A tryptophan in a loop is the most distinctive residue of this site on the DUF306 domain-containing protein from Rhodobacterales. Nearby, a methionine and a leucine lie on strands among mostly acidic side chains. The binder was an antibody Fv, altered by a script that made each variant from the best design so far. All structures and outcomes here were computed, and none was tested experimentally.

Target sequence: MKFLLASLAFALSLSACQKDETISGVSGPDDQWLLVRMNDVPVETPITLTFPETGRLAGQAPCNSYFGEQTAPLPWFETGAVGATRRACPEMELEGRYFKAFSEMSMIERKGDTLLLSNDSGGELEYRLQ

Starting design: VH: QVQLVQSGAEVKKPGESVKVSCKASGYTFRMPLAHWVRQAPGQGLEWMGWIFPFSGDAQYNEKFKGRVTITADKSTSTAYMELSSLRSEDTAVYYCARSAPTLAYWGQGTTVTVSS VL: DIQMTQSPSSLSASVGDRVTITCKASQNINKYLAWYQQKPGKAPKLLISSNNKLQSGVPSRFSGSGSGTDFTLTISSLQPEDFATYFCQQGYSIPFTFGQGTKVEIK

Co-folded model of the target and the binder:
Amino acid sequence: MKFLLASLAFALSLSACQKDETISGVSGPDDQWLLVRMNDVPVETPITLTFPETGRLAGQAPCNSYFGEQTAPLPWFETGAVGATRRACPEMELEGRYFKAFSEMSMIERKGDTLLLSNDSGGELEYRLQ
Amino acid sequence: QVQLVQSGAEVKKPGESVKVSCKASGYTFRMPLAHWVRQAPGQGLEWMGWIFPFSGDAQYNEKFKGRVTITADKSTSTAYMELSSLRSEDTAVYYCARSAPTLAYWGQGTTVTVSS
Amino acid sequence: DIQMTQSPSSLSASVGDRVTITCKASQNINKYLAWYQQKPGKAPKLLISSNNKLQSGVPSRFSGSGSGTDFTLTISSLQPEDFATYFCQQGYSIPFTFGQGTKVEIK
């Protein structure tokens, strides 16, 4: 019995030591990214993105909080379905444009205090670390 | 339509360097990523590295680290690959390629021949 | 580095044949596998991304399947223009690596 318990604990330890190949391996849970540019247009309304744990993303859009999965290895960016709260506010059009652009991104990179999402159509979302 | 046009063929001697260019056209001026891949005669494909043209950040296959430098000029939508200390084993076709994260667009290839 | 092993290295087939090429990764790469076609003197052409996403302009006779470590490219009915060399590539972790290639020749 003791040897079986030790074997199970050893296996769990090996799994926990695996390298995080996702963006959360280079962006910790306390890092908050502020959107500064959508394509060529500066964004002044606060919009944020975070990676609170491996395989997860979260943030604040103009009107709503949002959340989803991000399990793709770098440099891939694939979100699947994004959930959001359902608050209406004056910036709903900007929020709609943000979520559309966000859903179309396929690549993510971090360099220092800059996070860039991009795709093959020339779409870009640029964030700065707060 | 995106096109990647590479510089012409090069003939080099061992110990020299070569610099290959790759210009994107028919494309928005911001390429998210440029890959360099080579293929020796009758051989498979070998990824050399990439550069994020917007940030200028480059990462390399460790096999080539120290001999390869990848750069980009955003104003001309051009990526460059320079390979130093050439050997006969570096004789290959060198391709630039683009797309995140698969290689959807390829240049025509640049033949580099290294012979004494 | 993730090793990519293709089988077979070459095969001979006739127009109309069903052709199957396999690719094995040395570790789990999820769905992040691409297939390329290359004809002599030409750059590779992307056929399939993310295991089974057919690229625009690629005929539907090409399909990809598998996940994790074992992947398959299938050509359901070989055409004269399909005689080429095929490569798999993992896009999971740098350095990105290719299989050694499979040459499909006319019988």
């Amino acid at each position: 019995m003791k040897f079986l318990l030790a074997s199970l604990a050893f296996a769990l330890s090996l799994s926990a030591c695996q390298k995080d190949e996702t963006i959360s391996g280079v962006s910790g849970p306390d890092d908050q990214w502020l959107l500064v540019r959508m394509n060529d247009v500066p964004v002044e309304t606060p919009i944020t993105l975070t990676f609170p744990e491996t395989g997860r993303l979260a943030g604040q859009a103009p009107c709503n909080s949002y959340f989803g999965e991000q399990t793709a290895p770098l440099p891939w960016f694939e979100t699947g379905a994004v959930g959001a709260t359902r608050r209406a506010c004056p910036e709903m059009e900007l929020e709609g444009r943000y979520f559309k652009a966000f859903s179309e991104m396929s690549m993510i990179e971090r360099k220092g205090d800059t996070l860039l999402l991009s795709n093959d159509s020339g779409g870009e979302l640029e964030y700065r670390l707060q | 339509q995106v096109q990647l046009v590479q510089s012409g063929a090069e003939v080099k001697k061992p110990g020299e360097s070569v610099k290959v260019s790759c210009k994107a056209s028919g494309y928005t001026f911001r390429m998210p990523l440029a890959h360099w891949v080579r293929q020796a005669p009758g051989q498979g494909l070998e990824w050399m590295g990439w550069i994020f043209p917007f940030s200028g950040d480059a990462q390399y296959n460790e096999k080539f680290k120290g001999r390869v430098t990848i750069t980009a000029d955003k104003s001309t939508s051009t990526a460059y690959m320079e390979l130093s200390s050439l050997r006969s084993e570096d004789t290959a076709v060198y391709y630039c390629a683009r797309s995140a994260p698969t290689l959807a667009y390829w240049g025509q290839g640049t033949t580099v021949t290294v012979s004494s | 580095d993730i090793q990519m092993t293709q089988s077979p290295s070459s095969l001979s087939a006739s127009v109309g044949d069903r052709v199957t090429i396999t690719c094995k990764a040395s570790q789990n790469i999820n769905k992040y596998l691409a297939w390329y076609q290359q004809k002599p003197g030409k750059a590779p052409k992307l056929l399939i991304s993310s295991n089974n996403k057919l690229q625009s302009g690629v005929p539907s006779r090409f399909s990809g399947s598998g996940s994790g470590t074992d992947f398959t490219l299938t050509i359901s009915s070989l055409q004269p223009e399909d005689f080429a060399t095929y490569f798999c590539q993992q896009g999971y972790s740098i350095p990105f690596t290719f299989g050694q290639g499979t040459k499909v020749e006319i019988k």

Numbering runs sequentially along each chain, without an antibody scheme. Binder residues are labelled heavy or light, and all others belong to the target.

In the starting model, heavy P101 and heavy T102 lay against target W76, as did light Y32, which also hydrogen-bonded to E78. Heavy P32, heavy L33 and heavy A100 gathered around M107. CDR-H2 reached E109, K111 and L116, while heavy R30 formed a salt bridge with E124.

The substitution F to L at heavy position 52, in CDR-H2, gave a gain in predicted affinity. The phenylalanine had rested against target E109, which the leucine only grazed. Its neighbours took over: heavy P53 met E109, and heavy F54 formed a backbone hydrogen bond with it. Heavy F29 also reached D120. Removing the bulky ring may have let the loop settle closer to the strand. The leucine was kept.

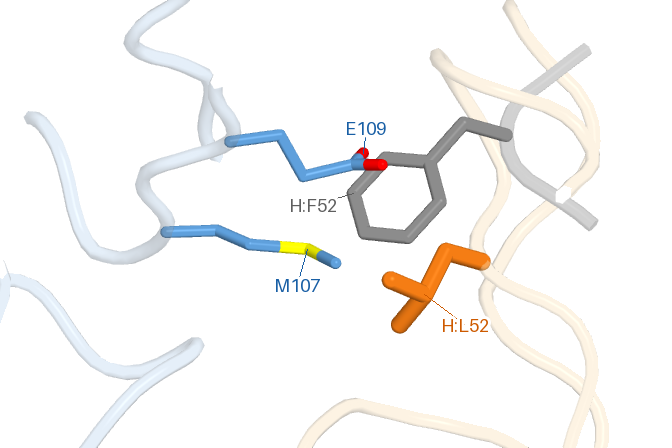
F to L at heavy position 52 near target M107 and E109, with the old side chain gray, the new one orange and target residues blue. These views use one predicted model apiece and draw its polar contacts as dashes; only those that persist from model to model count as bonds in the text.

Carrying F to T at heavy position 54 and Y to I at light position 92, the binder was predicted to bind far more weakly than the best design so far. Heavy F54 had spread across target E109, K111, T114 and L116, and light Y92, in CDR-L3, had touched E21 and P73. The variant could not be placed reliably on the target, so its contacts are unknown. Small branched residues probably could not cover the same surface as the rings, though either substitution could have been responsible.

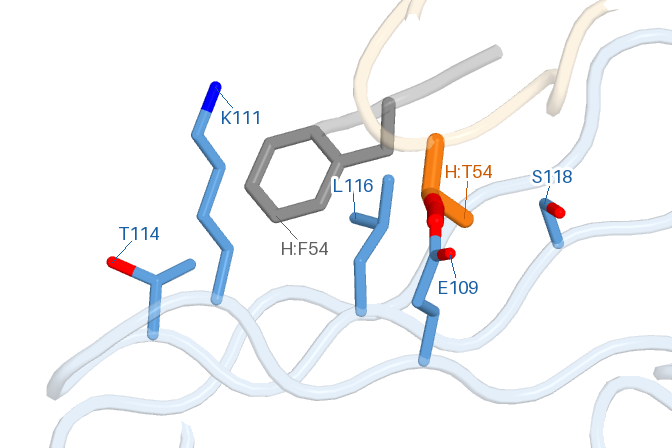
F to T at heavy position 54, with target E109, K111, T114, L116 and S118.

For the variant with S to D at heavy position 55 and Y to F at light position 32, the modelled strength of binding shrank sharply. Heavy S55 had hydrogen-bonded to target E109, and light Y32, in CDR-L1, to E78. No dependable bound structure emerged. Aspartate would bring a negative charge beside E109, and phenylalanine has no hydroxyl to offer E78, so both are plausible causes.

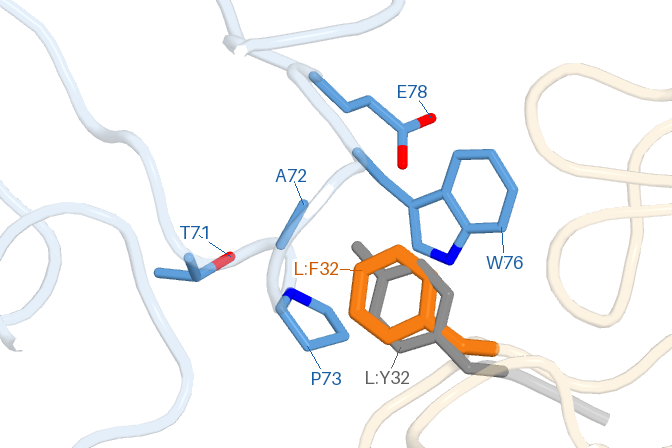
Y to F at light position 32, with target A72, P73, W76 and E78.

With A to L at heavy position 100 and P to R at heavy position 101, both in CDR-H3, affinity was estimated to be higher than that of the best design so far. The alanine had touched only target M107, whereas the leucine spanned W76, M107 and D120. The arginine preserved the proline's contact with W76 and added a salt bridge to E78. Its long aliphatic stem and charged tip suit an aromatic ring with an acid beside it.

The binder also shifted on the target. Heavy L33 and heavy W50 came onto W76 and heavy F29 onto S121, while light K31 lost its salt bridge to E78, light Y32 left A72 and heavy P53 left E109. Fuller enclosure of W76 may explain the gain. Both substitutions were carried forward, their separate shares unknown.

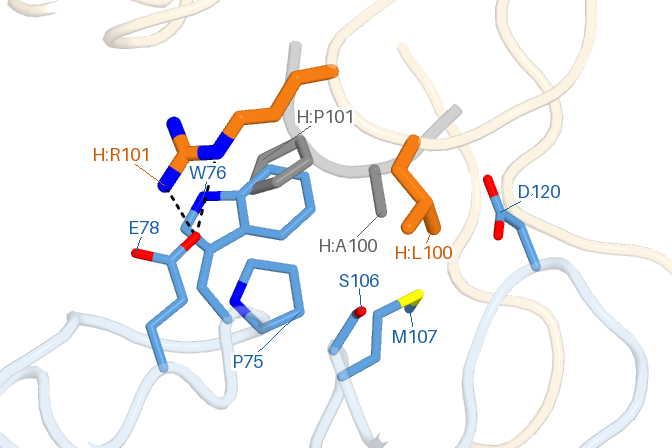
A to L at heavy position 100 and P to R at heavy position 101, with target W76, E78, M107 and D120.

Substituting M to L at heavy position 31 and S to T at heavy position 55 was predicted to make the binder more potent. Heavy position 31, in CDR-H1, had no lasting target contact with either side chain. Heavy T55 retained the serine's hydrogen bonds to E109 and also packed against it, and heavy P53 gained contact with M107 and E109. Threonine adds a methyl group without giving up the hydroxyl, which could account for the result, although an indirect effect of the leucine remains possible. Both were kept.

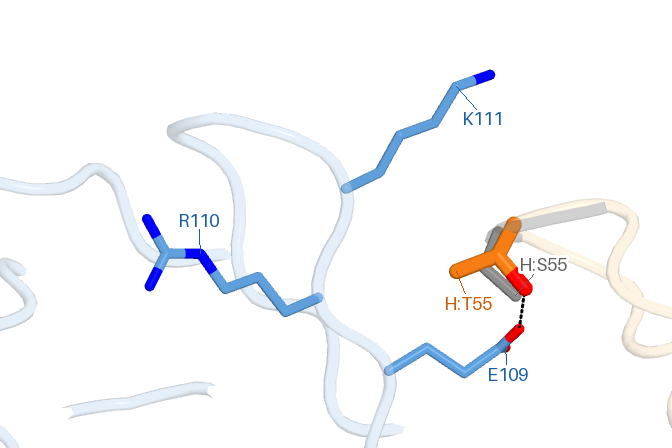
S to T at heavy position 55, with target E109, R110 and K111.

The variant with L to W at heavy position 33 and Y to W at light position 32 showed a loss in predicted affinity. Heavy L33, in CDR-H1, had touched both target W76 and M107, but its replacement held neither. Light W32 still hydrogen-bonded to E78 and leaned on it as well. Gains elsewhere, including a salt bridge from heavy R30 to E126, did not compensate. Tryptophan may be too large for the space at heavy position 33.

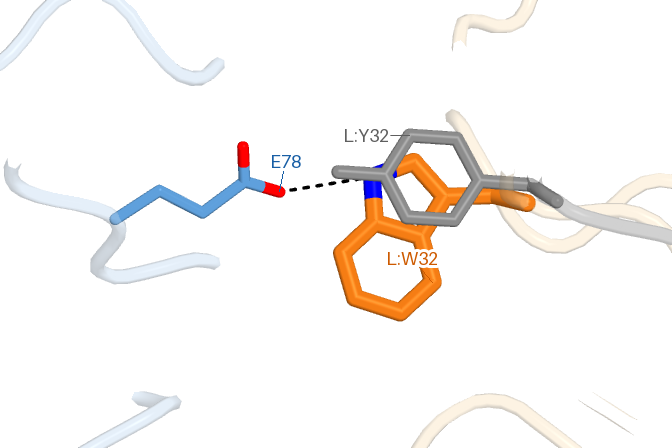
Y to W at light position 32, with target E78.

Carrying F to Y at light position 96, in CDR-L3, the binder formed a weaker modelled interaction than the best design so far. Either ring only brushed target W76, so the contacts do not explain the loss. The added hydroxyl may have lacked a polar partner.

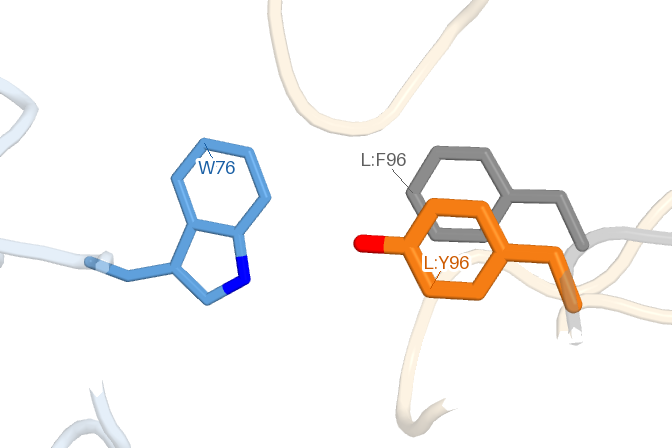
F to Y at light position 96, with target W76.

For the variant with F to Y at heavy position 54 and Y to N at light position 32, computed binding strength fell steeply. Heavy Y54 preserved most of the phenylalanine's contacts but lost target T114, and heavy P53 slipped off E109. Light N32 made no steady contact, leaving the hydrogen bond to E78 broken. Asparagine can donate such a bond but was probably too short to reach. The cost of each substitution could not be separated.

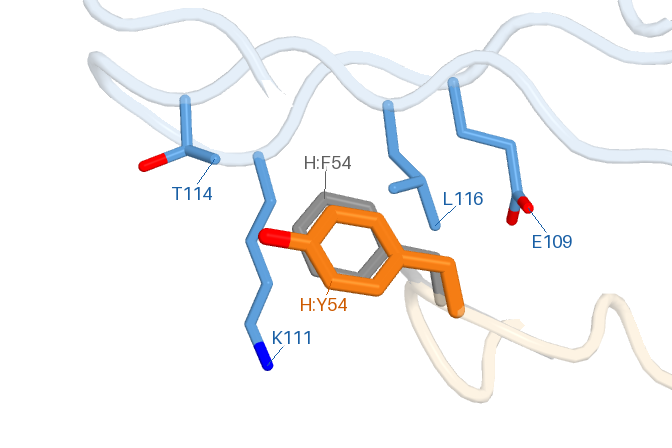
F to Y at heavy position 54, with target E109, K111, T114 and L116.

With L to I at heavy position 100, affinity was estimated to be far lower than that of the best design so far. Isoleucine still met target W76, M107 and D120, and even added contact with N119 and a backbone hydrogen bond to D120. Around W76, heavy L33 withdrew and light F96 moved in. These changes do not readily explain so large a loss. Branching next to the backbone may have strained CDR-H3 or disturbed the packing around the tryptophan.

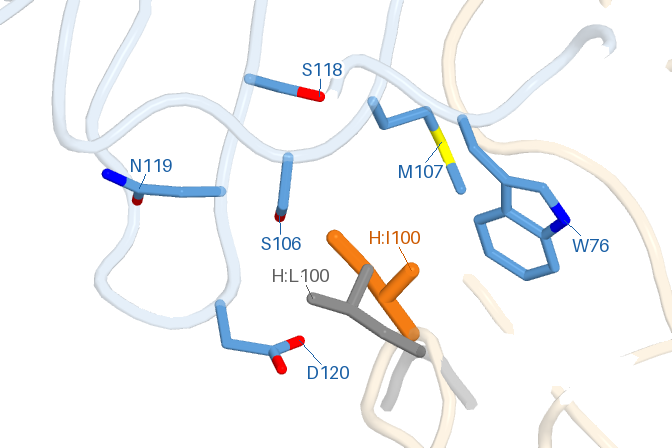
L to I at heavy position 100, with target W76, M107, N119 and D120.

Substituting P to L at heavy position 32 and Y to L at light position 32 was predicted to leave the binder much less potent. The proline, in CDR-H1, had lain against target D120, and the tyrosine had hydrogen-bonded to E78. Neither leucine engaged the target consistently, and heavy F29 lost S121. Proline's rigidity may have helped shape its loop, while a leucine side chain cannot hydrogen-bond to a glutamate.

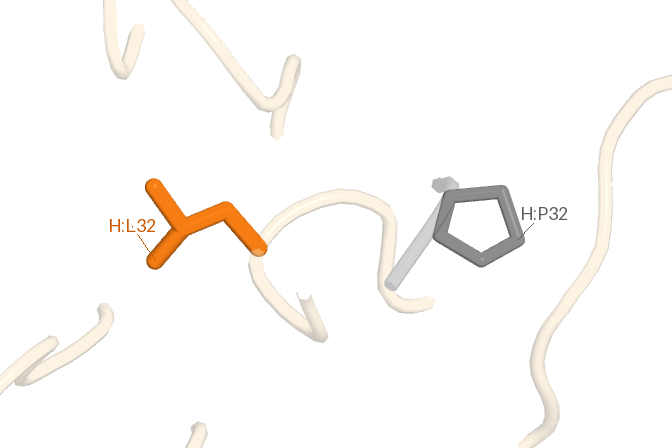
P to L at heavy position 32, with the old binder laid onto the new pose and no target residue close enough to be drawn.

The variant with L to I at heavy position 33 and P to L at heavy position 53 brought a gain in predicted affinity. Heavy I33 held target W76 and M107 as the leucine had. Heavy L53 gave up the proline's contacts with M107 and E109, and heavy F54 and heavy T55 lost their backbone hydrogen bonds to E109. In exchange, heavy R30 gained a salt bridge to D40, heavy P32 reached M107 and heavy L100 reached N119. The benefit seems to have been indirect, with a looser CDR-H2 traded for a better fit of the other heavy loops. Both substitutions were carried forward.

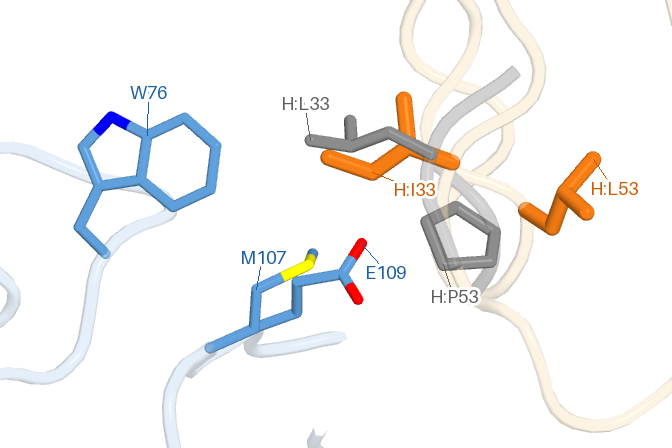
L to I at heavy position 33 and P to L at heavy position 53, with target W76, M107 and E109.

Carrying P to A at heavy position 32 and S to A at heavy position 99, the binder was expected to bind more weakly than the best design so far. Heavy A32 still touched target M107, and heavy A99, in CDR-H3, skimmed D120 as the serine had. Heavy L100 gained a backbone hydrogen bond to D120. The contacts leave the loss unexplained, though the proline's stiffness or the serine's hydroxyl may have supported the loops.

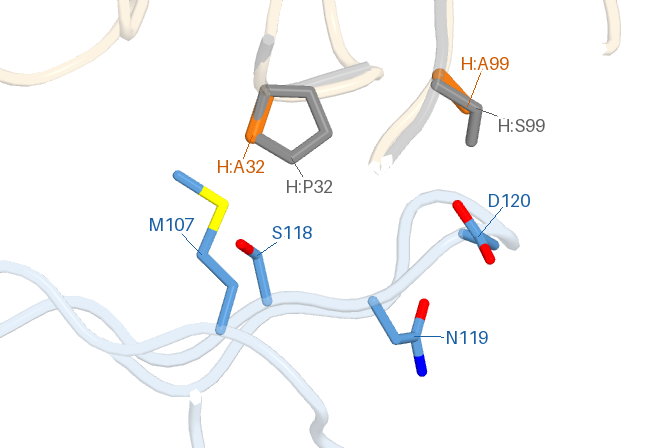
P to A at heavy position 32 and S to A at heavy position 99, with target M107, S118, N119 and D120.

For the variant with F to L at heavy position 54 and S to R at heavy position 99, predicted binding strength dropped greatly. Heavy L54 no longer reached target T114, and heavy T55 lost its hydrogen bond to E109. Heavy R99 formed a salt bridge with D120, but the one between heavy R30 and D40 disappeared, and heavy K74 came close to the like-charged K111. The new charge pair apparently could not offset the disruption across the rest of the interface.

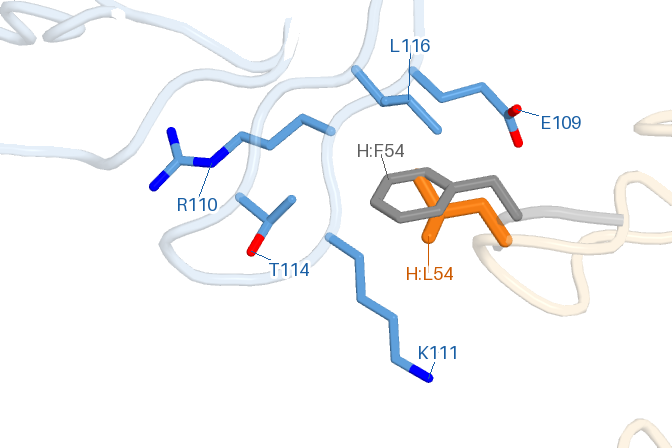
F to L at heavy position 54, with target E109, K111, T114 and L116.

With R to T at both heavy positions 30 and 101, affinity was estimated to be far below that of the best design so far. Heavy R30, in CDR-H1, had paired with target D40 and E124 despite the nearby positive charge of R37. Heavy R101 had paired with E78 while lying against W76. The model found no trustworthy placement for this variant. Short, neutral threonines cannot form those salt bridges, which suggests that at least one arginine was an important anchor.

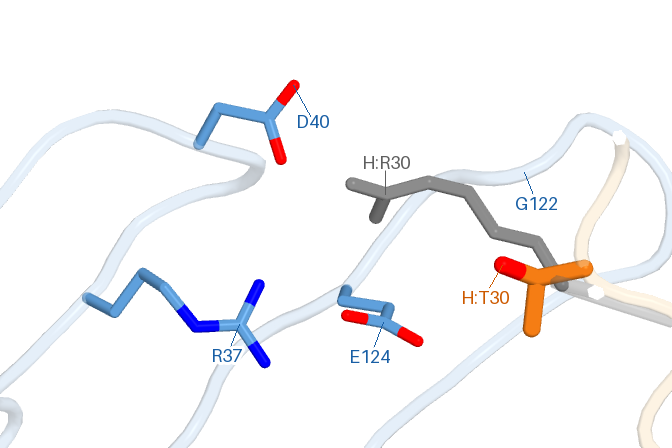
R to T at heavy position 30, with target R37, D40, G122 and E124.

Substituting L to F at heavy position 31 and F to W at heavy position 54 left the binder about equally potent in the prediction. Heavy L31 had by then come to rest on target D120, which the phenylalanine hardly reached. Heavy W54 covered the same residues as the smaller ring, adding R110 and a backbone hydrogen bond to K111. Elsewhere, heavy S99 hydrogen-bonded to D120, heavy P32 replaced heavy L100 at N119, and heavy R30 lost D40. Gains and losses appear to have cancelled, and the variant was not adopted.

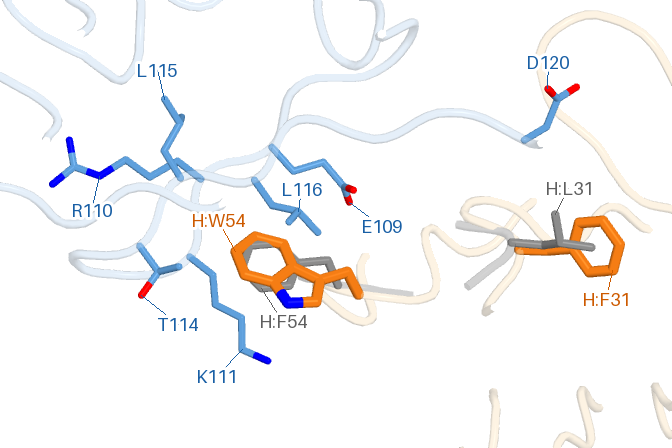
F to W at heavy position 54 and L to F at heavy position 31, with target E109, R110, K111, T114, L116 and D120.

The variant with L to G at heavy position 100 and A to I at heavy position 104 reached rough parity in predicted affinity. Glycine surrendered the leucine's packing against target W76, M107, N119 and D120, making only a backbone hydrogen bond to D120. Further along CDR-H3, heavy I104 touched D120 where the alanine had made no stable contact, and heavy S99 both hydrogen-bonded to D120 and pressed against it. A closer hold on this aspartate may have replaced the lost hydrophobic contact. Neither substitution was kept.

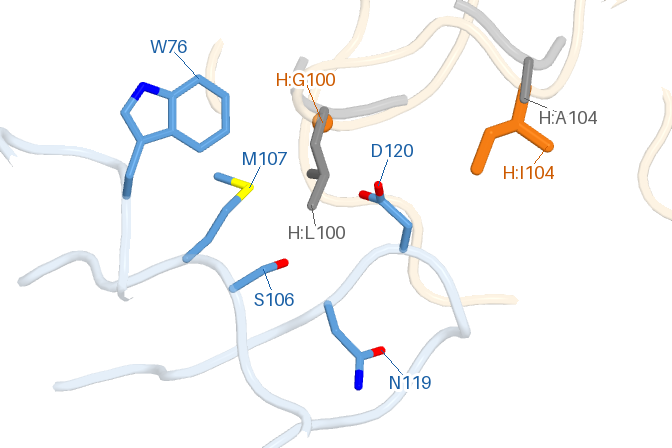
L to G at heavy position 100 and A to I at heavy position 104, with target W76, M107, N119 and D120.

The best design overall was the one reached when heavy I33 and heavy L53 were added. It was predicted to bind far better than the start, with a confidently modelled interface. All its substitutions lay in the heavy chain: M to L at position 31, L to I at 33, F to L at 52, P to L at 53, S to T at 55, A to L at 100 and P to R at 101.

Final design: VH: QVQLVQSGAEVKKPGESVKVSCKASGYTFRLPIAHWVRQAPGQGLEWMGWILLFTGDAQYNEKFKGRVTITADKSTSTAYMELSSLRSEDTAVYYCARSLRTLAYWGQGTTVTVSS VL: DIQMTQSPSSLSASVGDRVTITCKASQNINKYLAWYQQKPGKAPKLLISSNNKLQSGVPSRFSGSGSGTDFTLTISSLQPEDFATYFCQQGYSIPFTFGQGTKVEIK

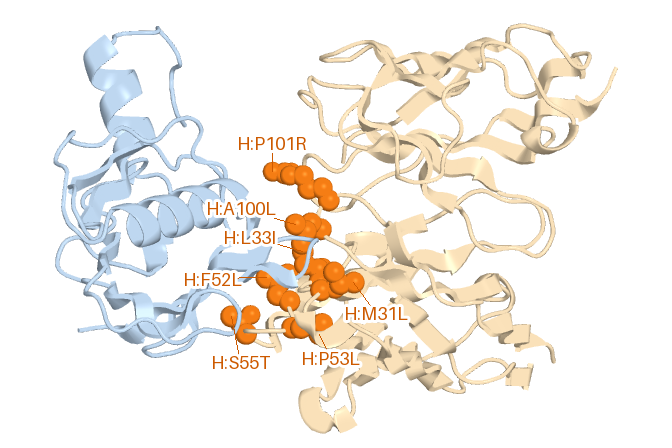
The whole final complex, with the target pale blue, the binder pale orange and the side chains that differ from the start as orange spheres.

Against this target, the predictions favored a hydrophobic centre over W76 and M107. It was built from leucine or isoleucine at heavy position 33 and leucine at heavy position 100, supported by heavy P32 and heavy W50. Glycine at heavy position 100 was tolerated alongside heavy I104. In CDR-H2, they favored leucine over phenylalanine at heavy position 52, and phenylalanine at heavy position 54 to cover E109, K111, T114 and L116, with tryptophan a possible alternative. The surrounding acids were best met by positive charges and hydrogen-bond donors: heavy R30 for D40 and E124, heavy R101 and light Y32 for E78, and the hydroxyl of heavy T55 for E109.

The clearest things to avoid, each modelled alone, were isoleucine at heavy position 100 and tyrosine at light position 96. With less certainty, because they came in pairs, the predictions also disfavored removing the arginines, replacing heavy P32, or placing tryptophan at heavy position 33, aspartate at heavy position 55, or threonine, leucine or tyrosine at heavy position 54. The same held for any residue at light position 32 that could not hydrogen-bond to E78.